An isoleucine on an exposed strand marked this site, with side chains from both a strand and a helix of the binder gathered around it. It belonged to an HTH LytTR-type domain-containing protein from Pedobacter, whose sequence here may represent a single domain. The binder was a 76-residue minibinder. All structures and binding changes were computed, not measured, and reflect a model's assessment of each interface.

Target: MLSTQNSAQKLIISNSDYIHVVQFDEIVFCQSDGCYTHINLHNGQKHTLAKSLSKICTQLSSNQFIRISQTYLINKTFVNKIDRKKKNLYLLDRITVPFTISLKNLMELISDSIHPKINLTDADNG

Starting binder: MDYPYELVLTGLTEEEFRRVLERFRREYPEYNRRFRDYMRRNGANYQFVFEADDEDMLEAFISVLQEEFGEVLIEA

The binder's first strand paired with the target backbone at that isoleucine, I19, and at V21, while its C-terminal tail ran along target I12 and S14. Each design was made from the best one so far, called the parent.

## L9A and G11R

Binder L9 rested on target I19, and the backbone of loop residue G11 hydrogen-bonded to target K10. The predicted result was a large loss of binding relative to the parent. No reliable complex emerged. Lost hydrophobic contact or a crowded loop could have been responsible.

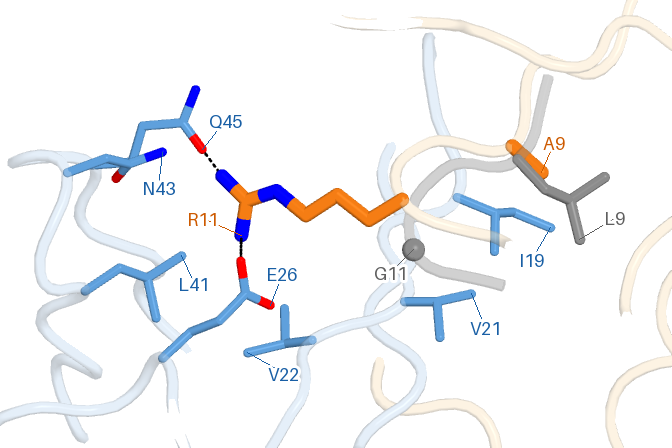
G11R and L9A near target I19 and V21, with old side chains gray, new ones orange and target residues blue. These views use one predicted model apiece and draw its polar contacts as dashes; the text follows the consensus of the predictions, so the two can differ.

## T10S and V72I

Binder T10 paired through its backbone with target I19 and V21, and V72 in the tail touched target I12. The computed verdict was poorer binding. Serine kept the pairing and hydrogen-bonded to target H20, while isoleucine also reached target S14. These added contacts did not explain the decline.

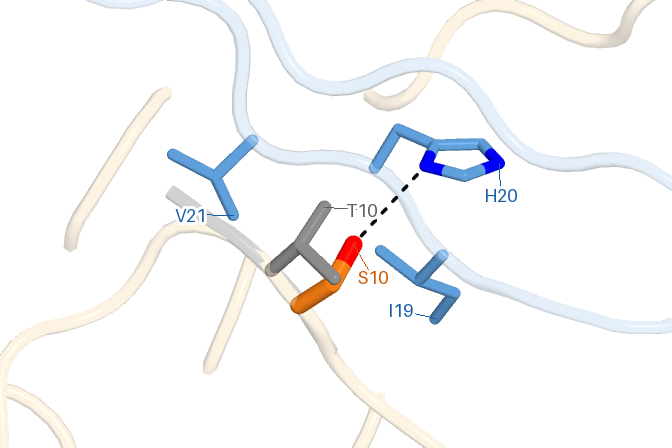
T10S beside target I19, H20 and V21.

## E68Q

E68, on the binder's second helix, only grazed target A8. The model reported essentially unaltered binding. Glutamine remained just as peripheral, suggesting that this charge mattered little.

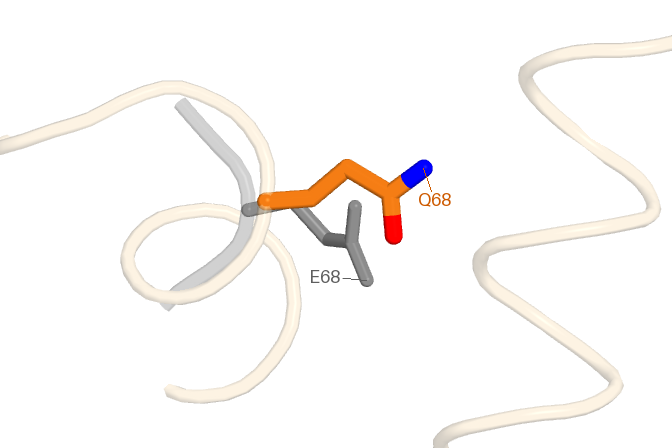
E68Q, with no target residue near enough to be drawn.

## V8L and E75P

Binder V8 lay against target Y18 and paired with I19. In the tail, E75 touched target I13, paired with S14 and hydrogen-bonded to N15 and H47. This design was predicted to engage the target far less strongly than the parent, and its placement was uncertain. Proline lacks a backbone NH and may have disrupted the tail's pairing, though V8L could also have contributed.

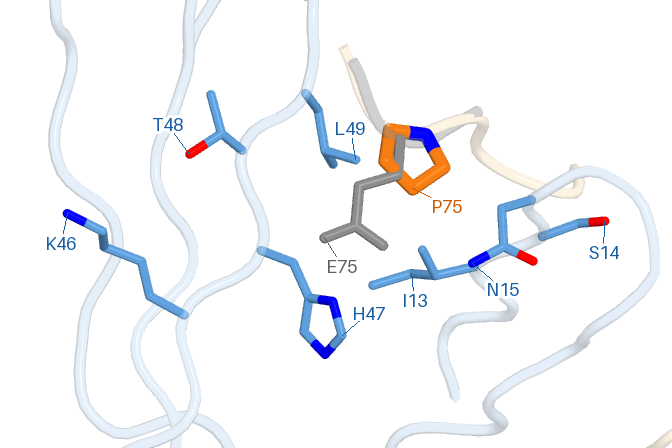
E75P among target I13, S14, N15 and H47.

## E16Q

E16, on the binder's first helix, formed a salt bridge with target K10. Relative to the parent, the swap greatly weakened the predicted association. Glutamine still lay against the lysine but could not form an ion pair. Since its shape resembles glutamate's, the missing charge was the likely cause.

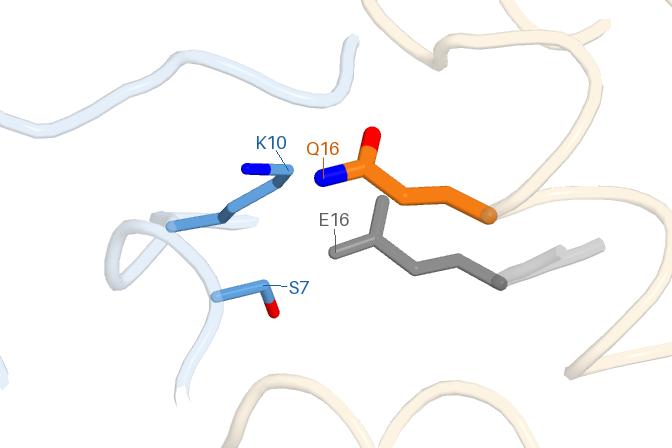
E16Q near target S7 and K10.

## E16Y

Tyrosine replaced the same binder glutamate, the ionic partner of target K10. The swap left a weaker binder in the model. The ring packed against the lysine, apparently an inadequate substitute for the salt bridge.

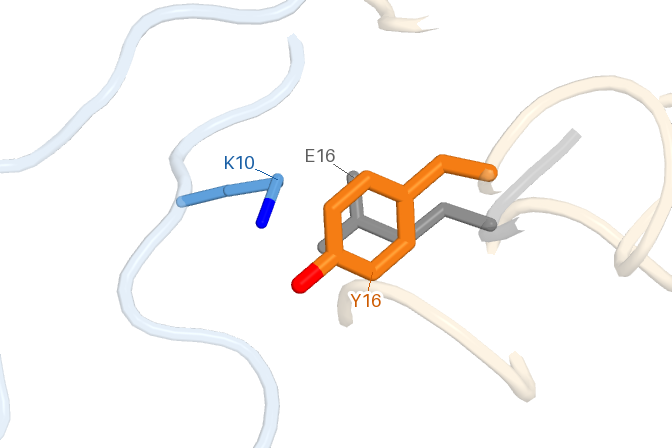
E16Y beside target K10.

## T10K and A76N

Binder T10 had contributed backbone pairing, and the terminal A76 touched target Y36 and paired with T48. Computed binding was about level with the parent's, so neither swap was kept. Lysine's long chain reached target Y18 and H20, but asparagine lost the T48 pairing and binder L9 slipped off target I19. Gains and losses may have cancelled.

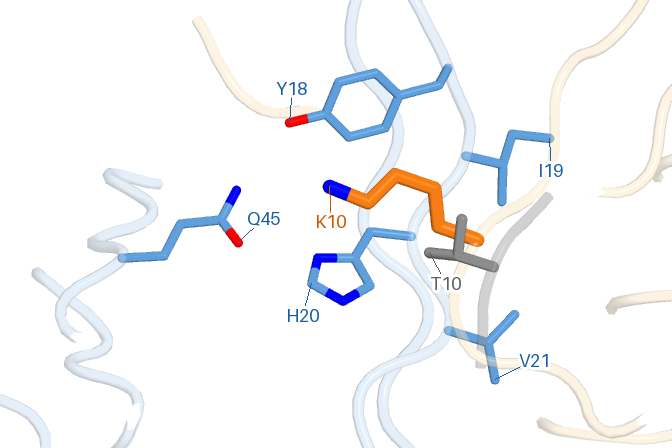
T10K near target Y18, I19, H20 and V21.

## E16L

Here leucine took the place of the binder's salt bridge to target K10. The prediction came down to poorer binding. Leucine also packed on the lysine, so amide, aromatic and aliphatic replacements all pointed to a need for negative charge. The contacts did not show why glutamine fared worst.

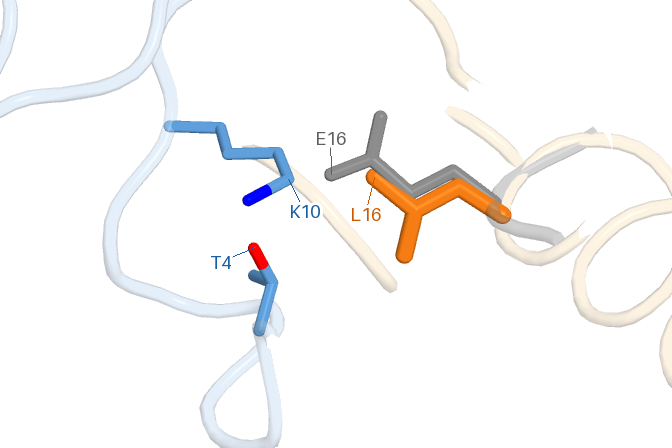
E16L near target T4 and K10, with the old binder laid onto the new pose.

## E75H

Binder E75 had hydrogen-bonded to target N15 and H47 while touching I13. The model returned impaired binding. Histidine kept the backbone pairing with target S14 and leaned on N15, but lost the side-chain hydrogen bonds and the I13 contact. Its ring probably could not reproduce the carboxylate's reach and geometry.

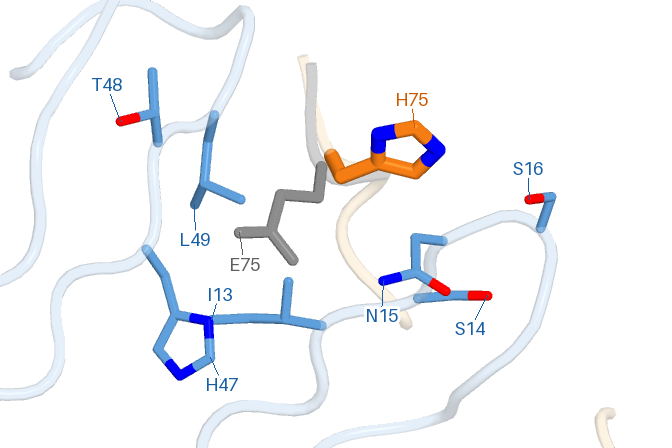
E75H near target I13, S14, N15 and H47.

## L7F and E71L

Binder L7 packed on target I19, while E71 made a salt bridge with target K51 and a backbone hydrogen bond to Q59. The design was expected to engage the target less strongly than the parent. Phenylalanine added contact with target D17, and leucine settled against target L11, F24, Q59 and L60. However, the binder shifted, the salt bridge vanished and binder E75 lost its hydrogen bond to target H47. The new packing apparently did not repay these losses.

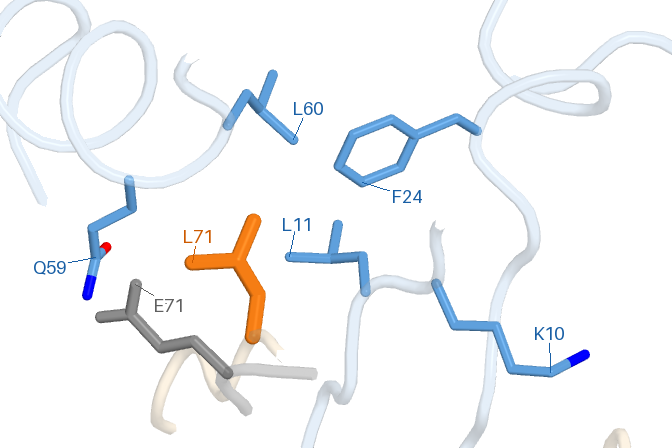
E71L near target L11, F24, Q59 and L60, with the old binder laid onto the new pose.

## E75Q

This swap neutralized the binder glutamate that bonded to target N15 and H47. It weakened the modelled association relative to the parent. Glutamine retained the H47 hydrogen bond and the S14 pairing, but lost the N15 bond and the I13 contact. The site seemed to prefer a carboxylate, with both oxygens able to accept hydrogen bonds.

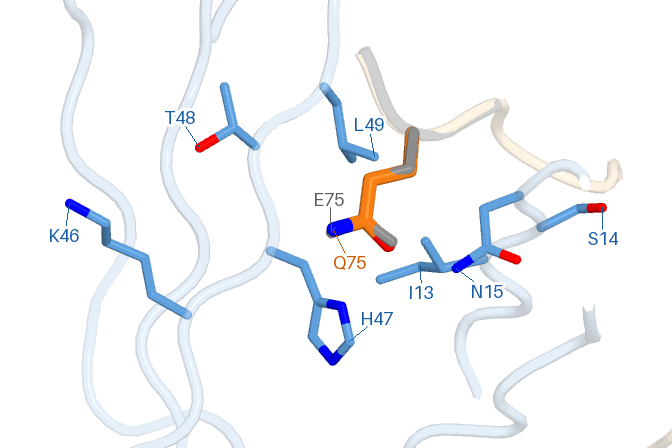
E75Q near target I13, S14, N15 and H47.

## L65K and E75S

L65, on the binder's second helix, covered target I19, and E75 linked the tail to target N15 and H47. The swaps left a much weaker predicted binder, with no dependable docking arrangement. Lysine brought charge to a hydrophobic contact, and serine was probably too short to stand in for glutamate. Their effects could not be separated.

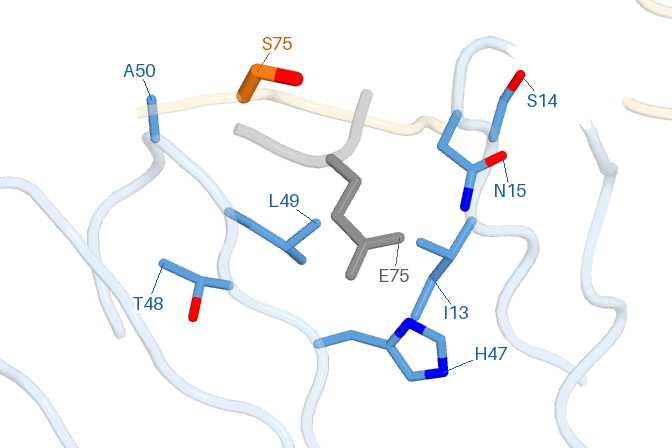
E75S near target S14, N15 and H47, with the variant laid onto the earlier design's pose.

## G11W

Binder G11, just beyond the first strand, had offered its backbone to target K10. The computed result was a large loss against the parent, and the model could not place the binder with confidence. Glycine fits tight spaces and unusual backbone angles, and tryptophan may have failed on either ground.

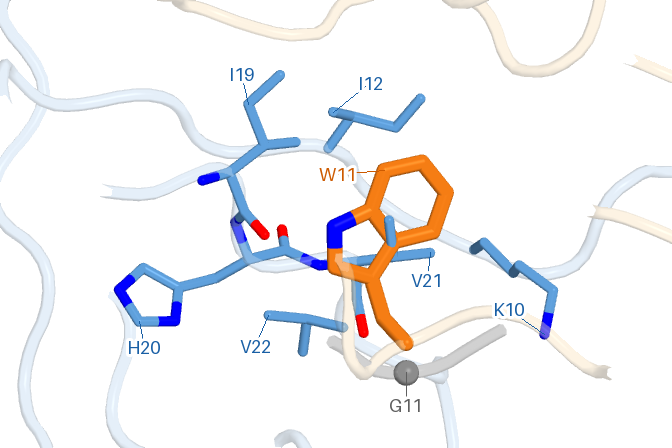
G11W near target K10, I12 and V21, with the variant laid onto the earlier design's pose.

## G11A and L12D

In the same binder loop, G11 bonded to target K10 and L12 rested on target V21. The forecast was much poorer binding, with no trustworthy structure of the complex. Aspartate put a charge against valine, while even alanine might have strained the loop. Every design lacking G11 had fared badly, although only G11W isolated that position.

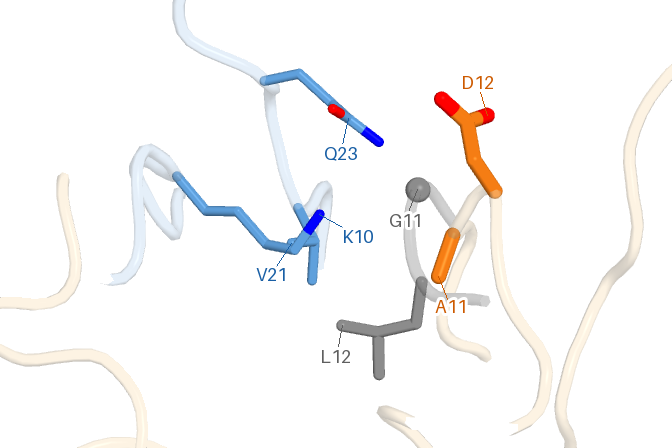
L12D and G11A near target K10, V21 and Q23, with the variant laid onto the earlier design's pose.

## I62Q and G70A

Binder I62 packed on target I19 from the second helix, and G70 just brushed target I12. The model indicated impaired binding. Glutamine kept the I19 contact and hydrogen-bonded to target S14, while alanine made no lasting contact. Binder F69 lost its packing on target I12, and binder L73 its pairing with that residue, suggesting that one or both swaps unsettled the tail.

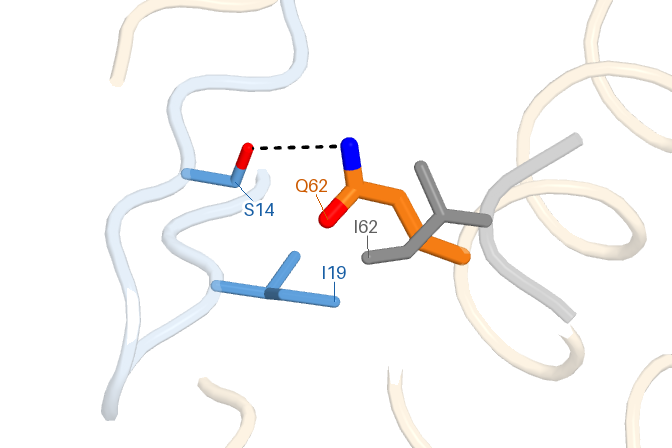
I62Q beside target S14 and I19.

## E75L

Leucine replaced the binder glutamate that reached target N15 and H47. This design was predicted to engage the target far less strongly than the parent, and no convincing complex formed. Leucine's side chain cannot hydrogen-bond, which may explain why it fared worse than histidine or glutamine.

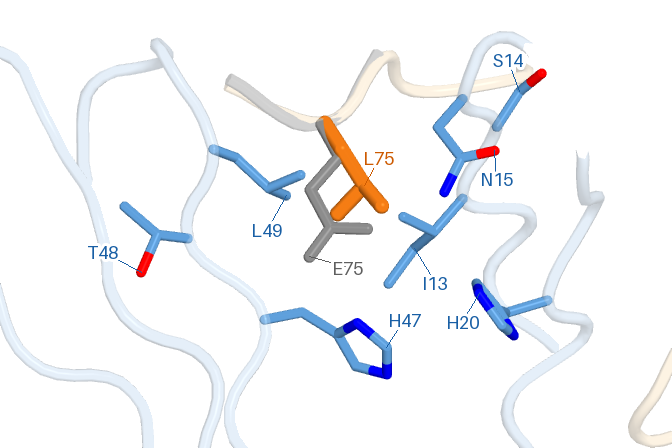
E75L near target I13, S14, N15 and H47.

## T10I and L21I

Binder T10 paired with target I19 and V21, whereas L21, on the first helix, had no regular contact with the target. Together the swaps strengthened the predicted association, and this design became the parent. Binder I10 preserved the pairing and packed on target Y18 and H20, while binder I21 stayed out of the interface. A strand-favoring hydrophobic residue against those rings was a plausible cause, but neither swap was tested alone.

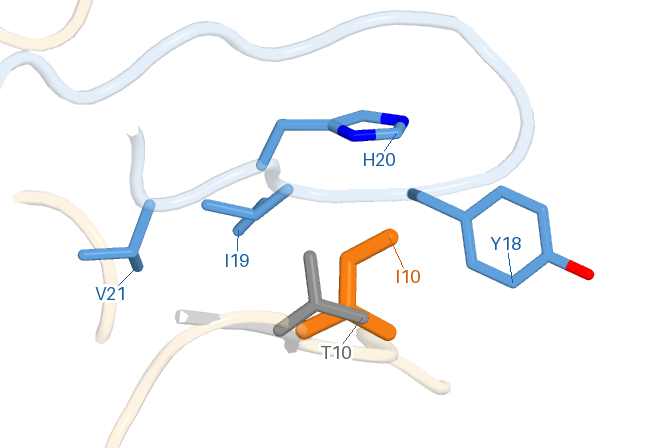
T10I beside target Y18, I19, H20 and V21.

## L73N

In the binder's tail, L73 paired with target I12 and S14 and packed against target L11, L49, K51 and Q59. The swap produced a much stronger predicted binder and was carried forward. Asparagine retained the pairing and the L49 contact, and added hydrogen bonds to target K51, Q59 and the backbone of I12. Binder L65 also gained contact with target I12, though binder L9 loosened from I19 and binder E71 lost its bond to Q59. The amide probably satisfied polar groups that leucine had merely covered.

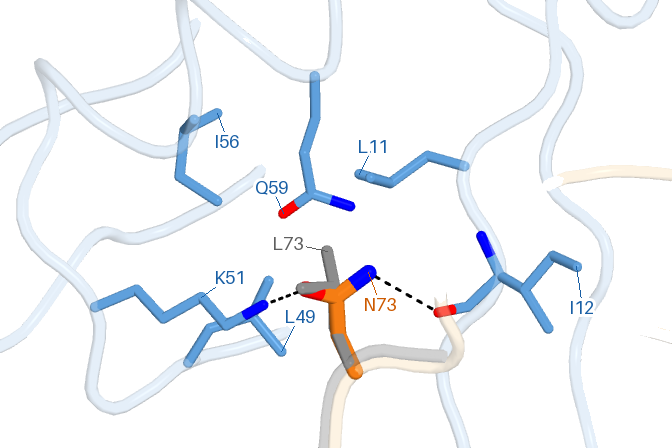
L73N among target L11, I12, L49, K51 and Q59.

## L7W and L9Y

Binder L7 packed on target I19, which L9 now only skimmed. The computed result was a large loss against the new parent. Both aromatic side chains touched I19, but binder I10 lost contact with target H20. The added bulk may have disturbed the strand, though so small a change in contacts did not fully explain the drop.

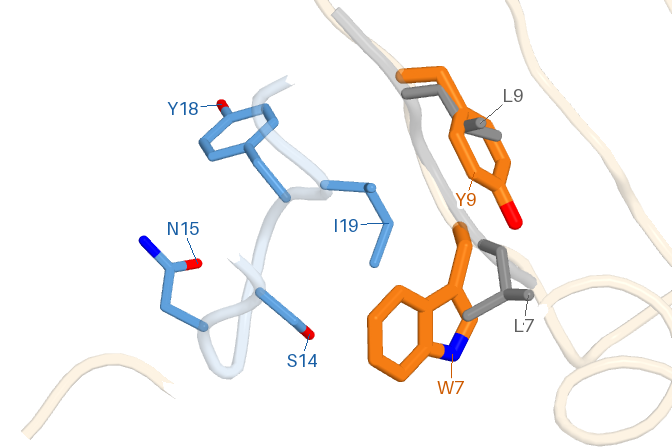
L7W and L9Y near target S14, N15, Y18 and I19.

## What the target favored

The best design combined T10I, L21I and L73N. Its interface was modelled with confidence, and its predicted binding far exceeded that of the starting binder.

Final binder: MDYPYELVLIGLTEEEFRRVIERFRREYPEYNRRFRDYMRRNGANYQFVFEADDEDMLEAFISVLQEEFGEVNIEA

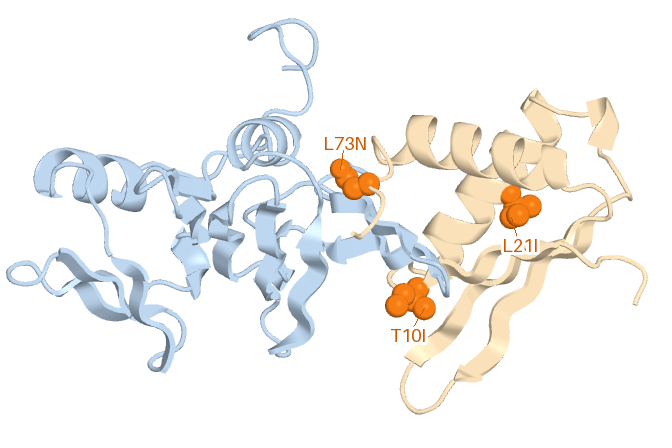
The final complex, with the target pale blue, the binder pale orange and side chains changed from the start shown as orange spheres.

The predictions favored backbone pairing along two stretches: binder V8 and I10 with target I19 and V21, and binder N73, E75 and A76 with target I12, S14 and T48. Hydrophobic binder residues L7, L12, L65, F69 and V72 covered target I12, I19 and V21, and isoleucine at binder position 10 appeared to suit target Y18 and H20.

The clearest preferences were polar. The model favored glutamate at binder position 16 for target K10, glutamate at 75 for target N15 and H47, and asparagine at 73 for target K51, Q59 and the I12 backbone. It disfavored replacing either glutamate or putting bulk at binder G11. Combined swaps also cautioned, less conclusively, against large aromatics at binder positions 7 and 9, charges at 12 and 65, and giving up the salt bridge between binder E71 and target K51.